Mutating a minibinder against a bifunctional NMN adenylyltransferase/Nudix hydrolase

A phenylalanine on a strand, its ring set among loops rich in arginine and proline, was the most distinctive residue of the target site. The target was the bifunctional NMN adenylyltransferase/Nudix hydrolase from Bacteroidota, possibly just one domain of it, and the binder was a helical protein of 87 residues. Every structure and binding outcome described here was computed, and none was measured.

Target sequence: MTYSYKYPRPAVTVDIMLFTNETDPKVLLIERKNPPFQGNWAFPGGFIEPDETLEDAAKRELKEETGMMIHNLEQFKTYSEPNRDPRGRTISTVFYAKITPDLASRVSAGDDAAKADWFLLEKLPDLAFDHQKIINEAKINKIFK

Starting binder: SKEEDIDEAIEALRKKYRRKYRNSAAKRRKAEALLRELKRELRRLLRRGKKGELEYILNRARQFARGKYKDAKDFKFLDILLGFASR

In silico complex, binder last:
């Protein structure tokens, strides 16, 4: 069934912090190709589809990126500040998971030549949107070491 | 069809930019180039099954085309739509 709305609605998205479970953890990021934040890096993610839960959308987005169904996704927090996205009104629920370095290497090898890469959490590139805030809050909440 | 919806939204935007830039061939050419890129990206979203994202962008395009033009900077609105479409 297709949903119709009389009035505009915020976009609802998911974002995923996929970490490696190792002494110096890494996070998977995607390079942005267009404004805003062109050339900056962002968590993998995307819009929910009409017939999905947030959890379903997070699993689907990660499967598209990794080729694998990651089953241990946990919801971290929802970010809804009105101006967090200069494109328009967006609300994003952030999920996270930890994977082994062996599995992470297969994820990197399974990507096309597109702009995904693993970054050390101690040496992050410039991040898009509010994603640096999200990573900082994840650190405070000990989602990674 | 969804391809027809894309074509209709692009045409509505094209008409709006033709009216806005009726006195500048250069700006009309740039608008057309951005609209071609937007059309390609929207069709890519359709092929990838991104129905929610596609419908969100189409609704924004329809609303902009129907309203008074409020884009304070040349092509800012098209850049915003492209930023969504090419995520």
């Amino acid at each position: 069934m297709t949903y119709s709305y009389k009035y505009p609605r915020p976009a609802v998205t998911v974002d995923i912090m996929l970490f490696t479970n190792e002494t110096d953890p890494k996070v998977l990021l995607i390079e942005r190709k267009n404004p805003p934040f062109q050339g900056n890096w962002a968590f993998p993610g995307g819009f929910i589809e009409p017939d999905e839960t947030l959890e379903d959308a997070a699993k689907r987005e990660l499967k598209e990126e990794t080729g694998m169904m990651i089953h241990n996704l946990e919801q971290f927090k929802t970010y809804s500040e009105p101006n967090r996205d200069p494109r328009g009104r967006t609300i994003s629920t952030v999920f996270y998971a930890k994977i082994t370095p062996d599995l992470a290497s297969r994820v990197s090898a399974g990507d096309d030549a597109a702009k995904a890469d693993w970054f050390l959490l101690e040496k992050l590139p410039d991040l898009a949107f509010d994603h640096q805030k999200i990573i900082n809050e994840a650190k405070i909440n000990k989602i990674f070491k | 069809s969804k391809e027809e919806d894309i074509d209709e939204a692009i045409e509505a935007l094209r008409k709006k930019y033709r009216r806005k830039y009726r006195n500048s061939a250069a700006k009309r050419r740039k608008a057309e180039a951005l609209l071609r890129e937007l059309k390609r990206e929207l069709r890519r979203l359709l092929r990838r099954g991104k129905k929610g994202e596609l419908e969100y962008i189409l609704n924004r395009a329809r609303q902009f085309a129907r309203g008074k033009y409020k884009d304070a900077k040349d092509f800012k609105f098209l850049d915003i739509l492209l930023g969504f479409a090419s995520r």

The starting binder could not be placed on the target with confidence. It served as the first parent sequence, meaning the best design so far, against which each candidate was compared.

The first candidate changed phenylalanine 84 to asparagine in the binder's fourth helix, and predicted binding was reduced. An aromatic ring gave way to a small polar amide, but neither version had a reliable pose, so contacts could not explain the drop.

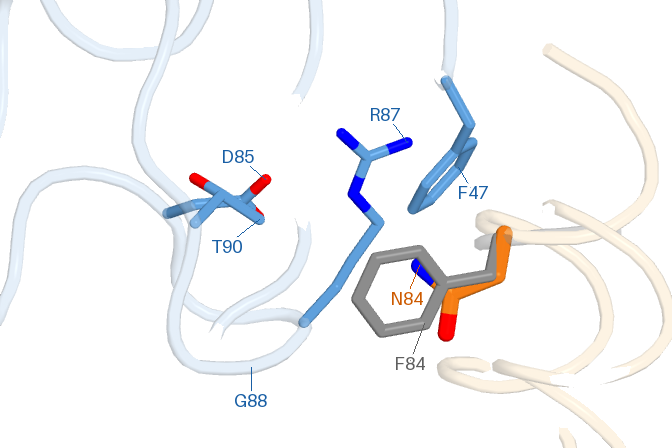
Phenylalanine 84 to asparagine near target Phe47, Asp85, Arg87, Gly88 and Thr90, with the old side chain gray, the new one orange and target residues blue. Throughout, dashed lines are the polar contacts of just the one model drawn; some don't hold up in repeat predictions, and the text doesn't count them.

With glutamate 53 to tryptophan, in the third helix, predicted affinity fell. The placement was again uncertain before and after, leaving no structural explanation, and the parent sequence stood.

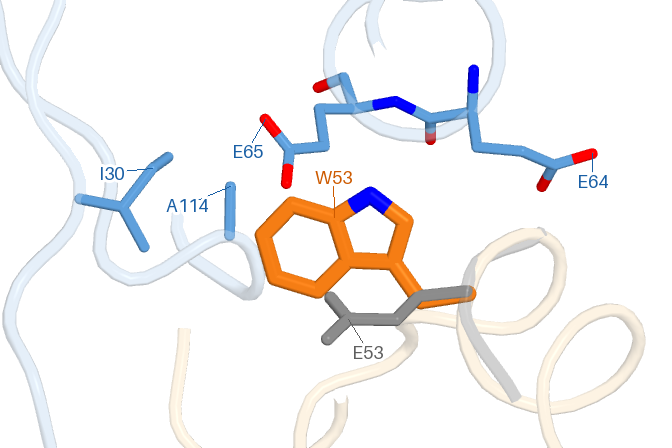
Glutamate 53 to tryptophan, the old binder overlaid on the new pose, with target Ile30, Glu64, Glu65 and Ala114.

Asparagine 59 to aspartate, also in the third helix, improved predicted binding. The binder now settled into a defined pose, with Asp59 just grazing target Tyr5 and Arg9. A negative charge near that arginine plausibly helped, although such light contact was thin evidence. This became the parent sequence.

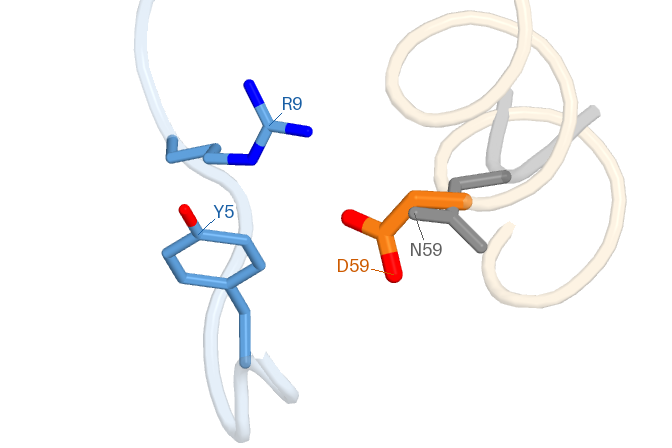
Asparagine 59 to aspartate, with target Tyr5 and Arg9.

Isoleucine 80 to tryptophan and phenylalanine 84 to methionine, made together in the fourth helix, left predicted binding far weaker. Ile80 had rested against target Arg87, and Phe84 against target Phe47 and Arg87. The candidate had no dependable pose, and the added bulk at 80 could not be separated from the missing ring at 84.

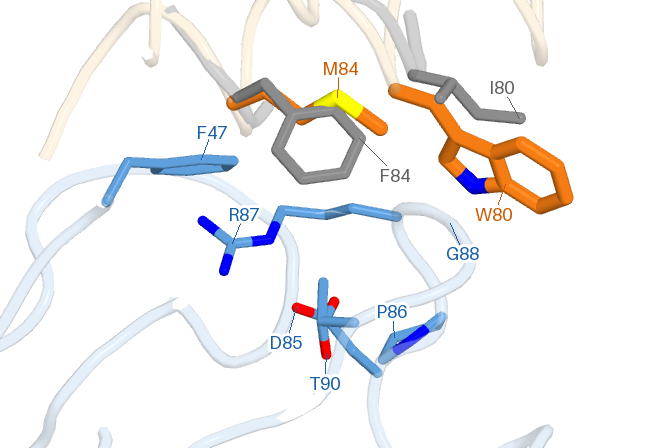
Isoleucine 80 to tryptophan and phenylalanine 84 to methionine, with target Phe47, Asp85, Pro86, Arg87, Gly88 and Thr90.

Glutamate 53 to leucine made the binder much less likely to bind, by the model. Glu53 had packed against target Phe47, a neighbor that might seem to suit leucine, yet the pose dissolved. Tryptophan had also fared poorly here, which suggested that the position needed a polar tip.

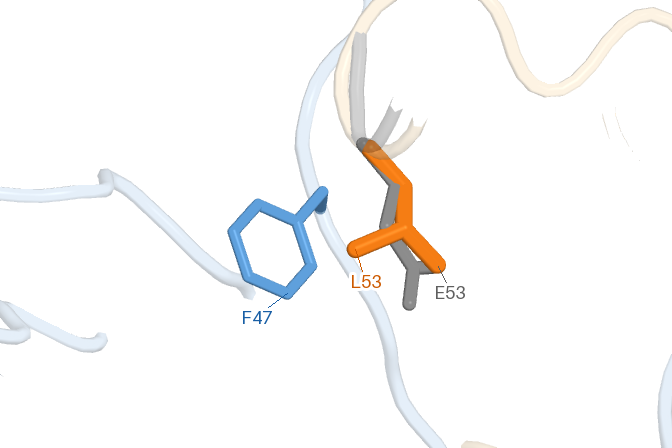
Glutamate 53 to leucine, with target Phe47.

Predicted binding was essentially unchanged by lysine 51 to histidine, at the start of the third helix. Both residues hydrogen-bonded to target Glu49 through their backbone, which probably explained why the side chain mattered little. The parent sequence kept its lysine.

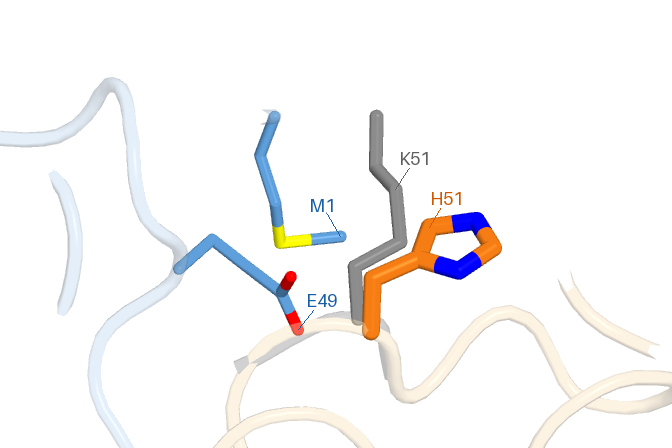
Lysine 51 to histidine, with target Met1 and Glu49.

Glutamate 55 to glutamine, one turn along, left predicted affinity about level. Either residue only brushed target Arg9. Binder Asp59 gained a salt bridge to that arginine, but with no net benefit, and the mutation was not kept.

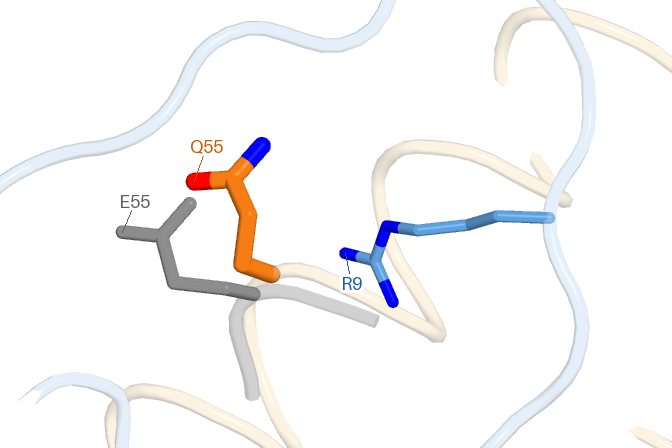
Glutamate 55 to glutamine, with target Arg9.

When the loop before the third helix took lysine 50 to arginine, predicted affinity fell sharply. Lys50 had formed salt bridges with Glu61 and Glu64 on a target helix, close to the like charge of target Arg60. With arginine, no reliable pose remained. Since the charge was preserved, I suspected that the broader guanidinium group fitted poorly where lysine's compact amine had sat.

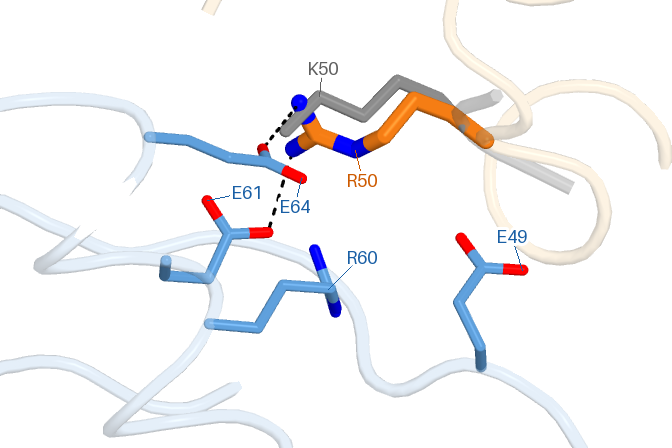
Lysine 50 to arginine, with target Glu49, Arg60, Glu61 and Glu64.

Tyrosine 56 to histidine, in the third helix, greatly reduced predicted binding. The tyrosine had lain against target Arg9, Pro10, Ala11 and Phe47, and without it the placement became uncertain. A smaller, more polar ring probably could not cover that largely nonpolar patch.

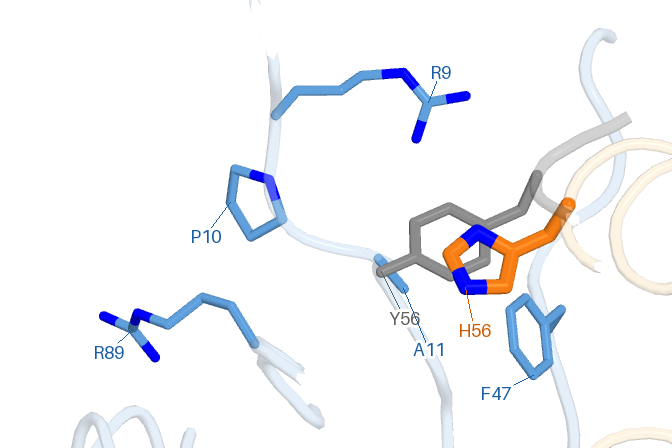
Tyrosine 56 to histidine, with target Arg9, Pro10, Ala11, Phe47 and Arg89.

Farther along that helix, glutamine 63 to phenylalanine made predicted binding stronger. Glutamine had packed only on target Pro8, whereas the ring extended across Tyr5, Lys6, Tyr7 and Pro8, and binder Asp59 formed its salt bridge with target Arg9. A flat hydrophobic face likely suited this stretch of tyrosine and proline rings. Phe63 joined Asp59 in the parent sequence.

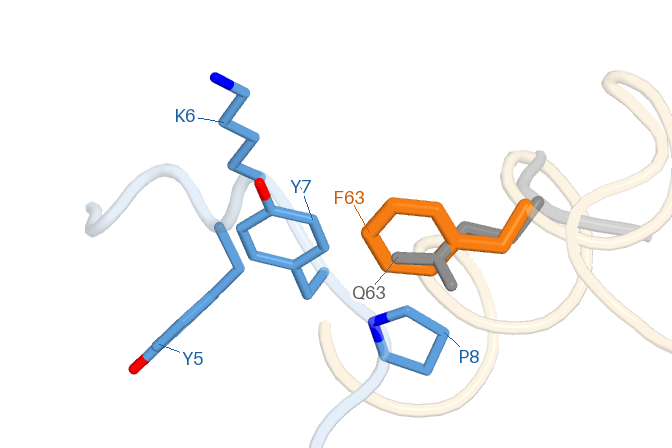
Glutamine 63 to phenylalanine, with target Tyr5, Lys6, Tyr7 and Pro8.

The next candidate paired arginine 48 to asparagine, in the second helix, with arginine 60 to phenylalanine, in the third, and predicted binding was far weaker. Binder Arg48 had only skimmed target Asp111, while binder Arg60 had hydrogen-bonded to the backbone of target Arg87. The pose was lost, but neither mutation could be blamed alone.

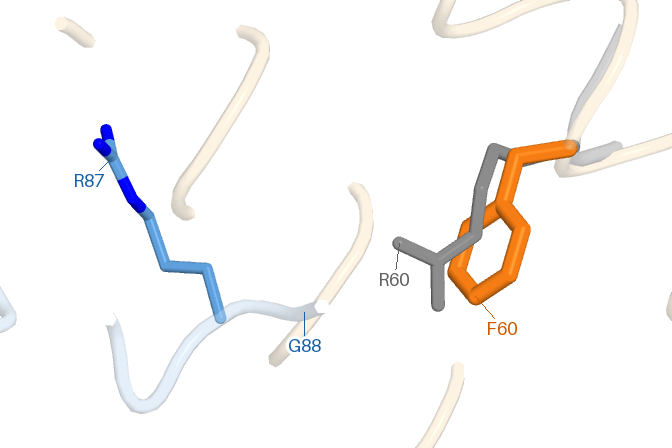
Arginine 60 to phenylalanine, with target Arg87 and Gly88.

Tyrosine 69 to arginine, in the loop after the third helix, left the binder about as likely to bind, by the model. Tyr69 had packed on target Pro8, while the arginine found no lasting partner. Binder Ser86 gained a backbone hydrogen bond to target Asn34, binder Arg87 approached the like-charged target Arg87, and binder Arg60 lost its hydrogen bond. The contact at 69 thus seemed dispensable, though the parent sequence retained tyrosine.

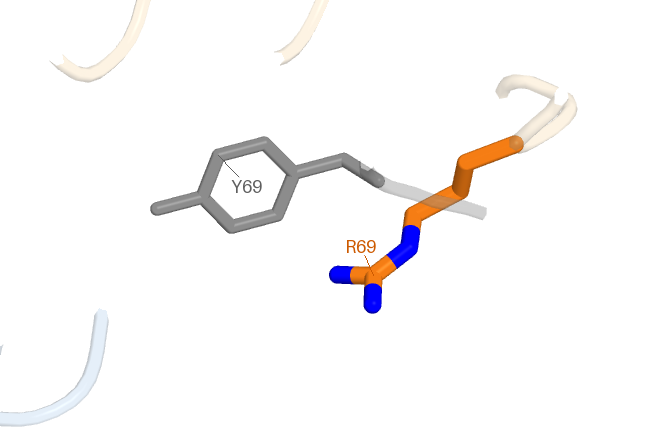
Tyrosine 69 to arginine, the old binder overlaid on the new pose, with no target residue near enough to draw.

Glutamate 55 to serine combined with arginine 60 to valine reduced predicted binding severely. Glu55 had lightly touched target Thr2, Arg9 and Pro50, and valine could not make the side-chain hydrogen bond from position 60 to target Arg87. Both replacements also favor helices less, which may have contributed to the absence of a trustworthy pose.

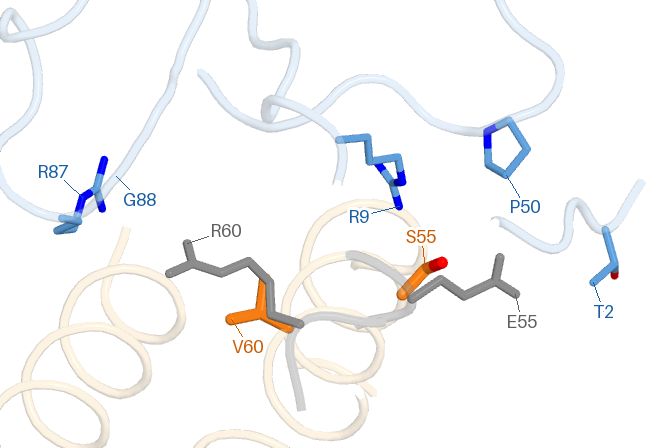
Glutamate 55 to serine and arginine 60 to valine, with target Thr2, Arg9, Pro50, Arg87 and Gly88.

Predicted affinity fell steeply with glutamate 53 to phenylalanine plus arginine 60 to glutamate. The packing of Glu53 on target Phe47 and the bond from binder Arg60 to target Arg87 disappeared along with the pose. Either the hydrophobic residue at 53 or the charge reversal at 60 could have been responsible.

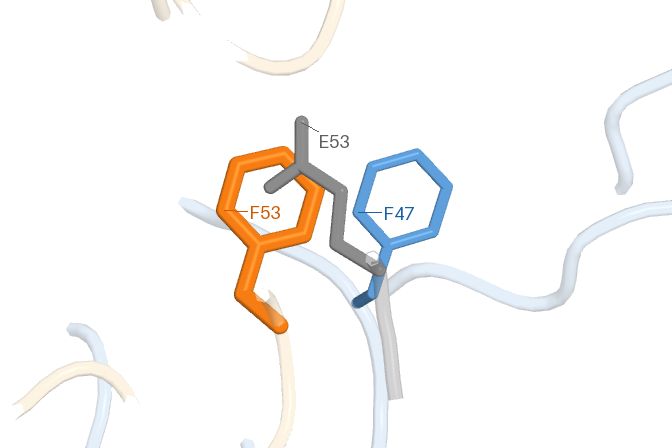
Glutamate 53 to phenylalanine, with target Phe47.

Glutamate 53 to glutamine, together with arginine 87 to phenylalanine at the binder's C terminus, greatly improved predicted binding. Gln53 packed on target Phe47 as glutamate had, preserving the length and a polar tip. Binder Arg87 had hydrogen-bonded to target Asn34 and the backbone of Gly45, and formed a salt bridge with Glu65. Phe87 instead packed on target Thr13, Gly46, Phe47 and Arg87, its backbone hydrogen-bonding to Arg32. Binder Tyr56 gained a hydrogen bond to the backbone of target Arg9, while binder Arg60 lost its own. Burying the new ring was an attractive explanation, but neither mutation was tested alone. Both entered the parent sequence.

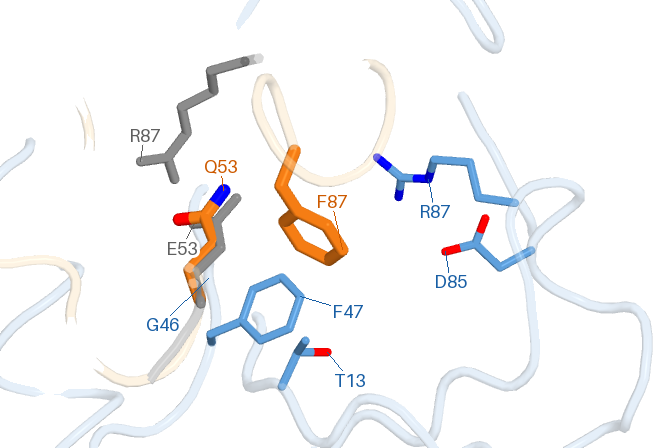
Arginine 87 to phenylalanine and glutamate 53 to glutamine, the old binder overlaid on the new pose, with target Thr13, Gly46, Phe47, Asp85 and Arg87.

Isoleucine 80 to phenylalanine made predicted binding much weaker. The ring packed on target Gly88, where isoleucine had met target Arg87. Binder Phe84 picked up target Ala11 and Gly88, but the backbone hydrogen bonds from binder Gly83 to target Arg87 and from binder Phe87 to target Arg32 were lost. The larger side chain apparently shifted the fourth helix, consistent with the earlier candidate containing Trp80.

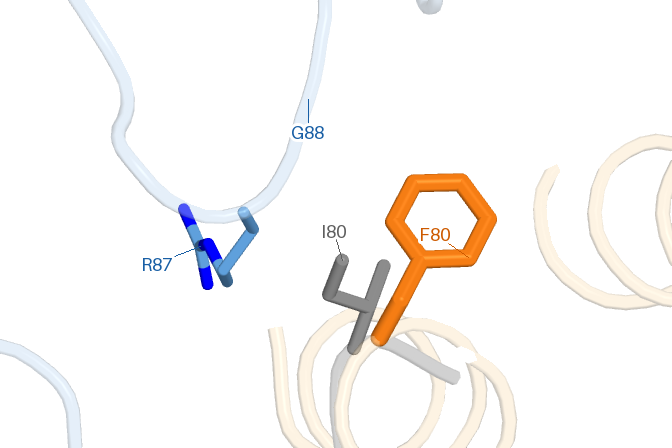
Isoleucine 80 to phenylalanine, with target Arg87 and Gly88.

The best design overall therefore carried Gln53, Asp59, Phe63 and Phe87. Its predicted binding was far stronger than that of the start, and its modelled interface was confident.

Final binder: SKEEDIDEAIEALRKKYRRKYRNSAAKRRKAEALLRELKRELRRLLRRGKKGQLEYILDRARFFARGKYKDAKDFKFLDILLGFASF

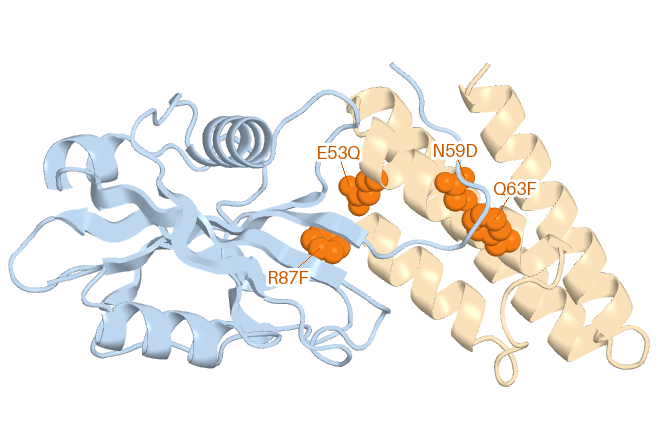
The final complex, with the target pale blue, the binder pale orange and the side chains that differ from the start as orange spheres.

Taken together, the predictions favored surrounding target Phe47 with binder Tyr56, Phe84 and Phe87, plus a long polar residue at 53, although the evidence for the rings at 84 and 87 was less direct. Along the target's N-terminal loop they favored phenylalanine at 63 over Lys6 to Pro8 and aspartate at 59 facing Arg9. They preferred lysine at 50 against target Glu61 and Glu64, and isoleucine at 80 against target Arg87. Positions 51, 55 and 69 tolerated the single mutations tried. The things to avoid were hydrophobic residues at 53, aromatic bulk at 80, histidine at 56 and arginine at 50. Binder Arg60 also seemed safest left alone, although it was only ever mutated alongside another residue and its hydrogen bond proved expendable.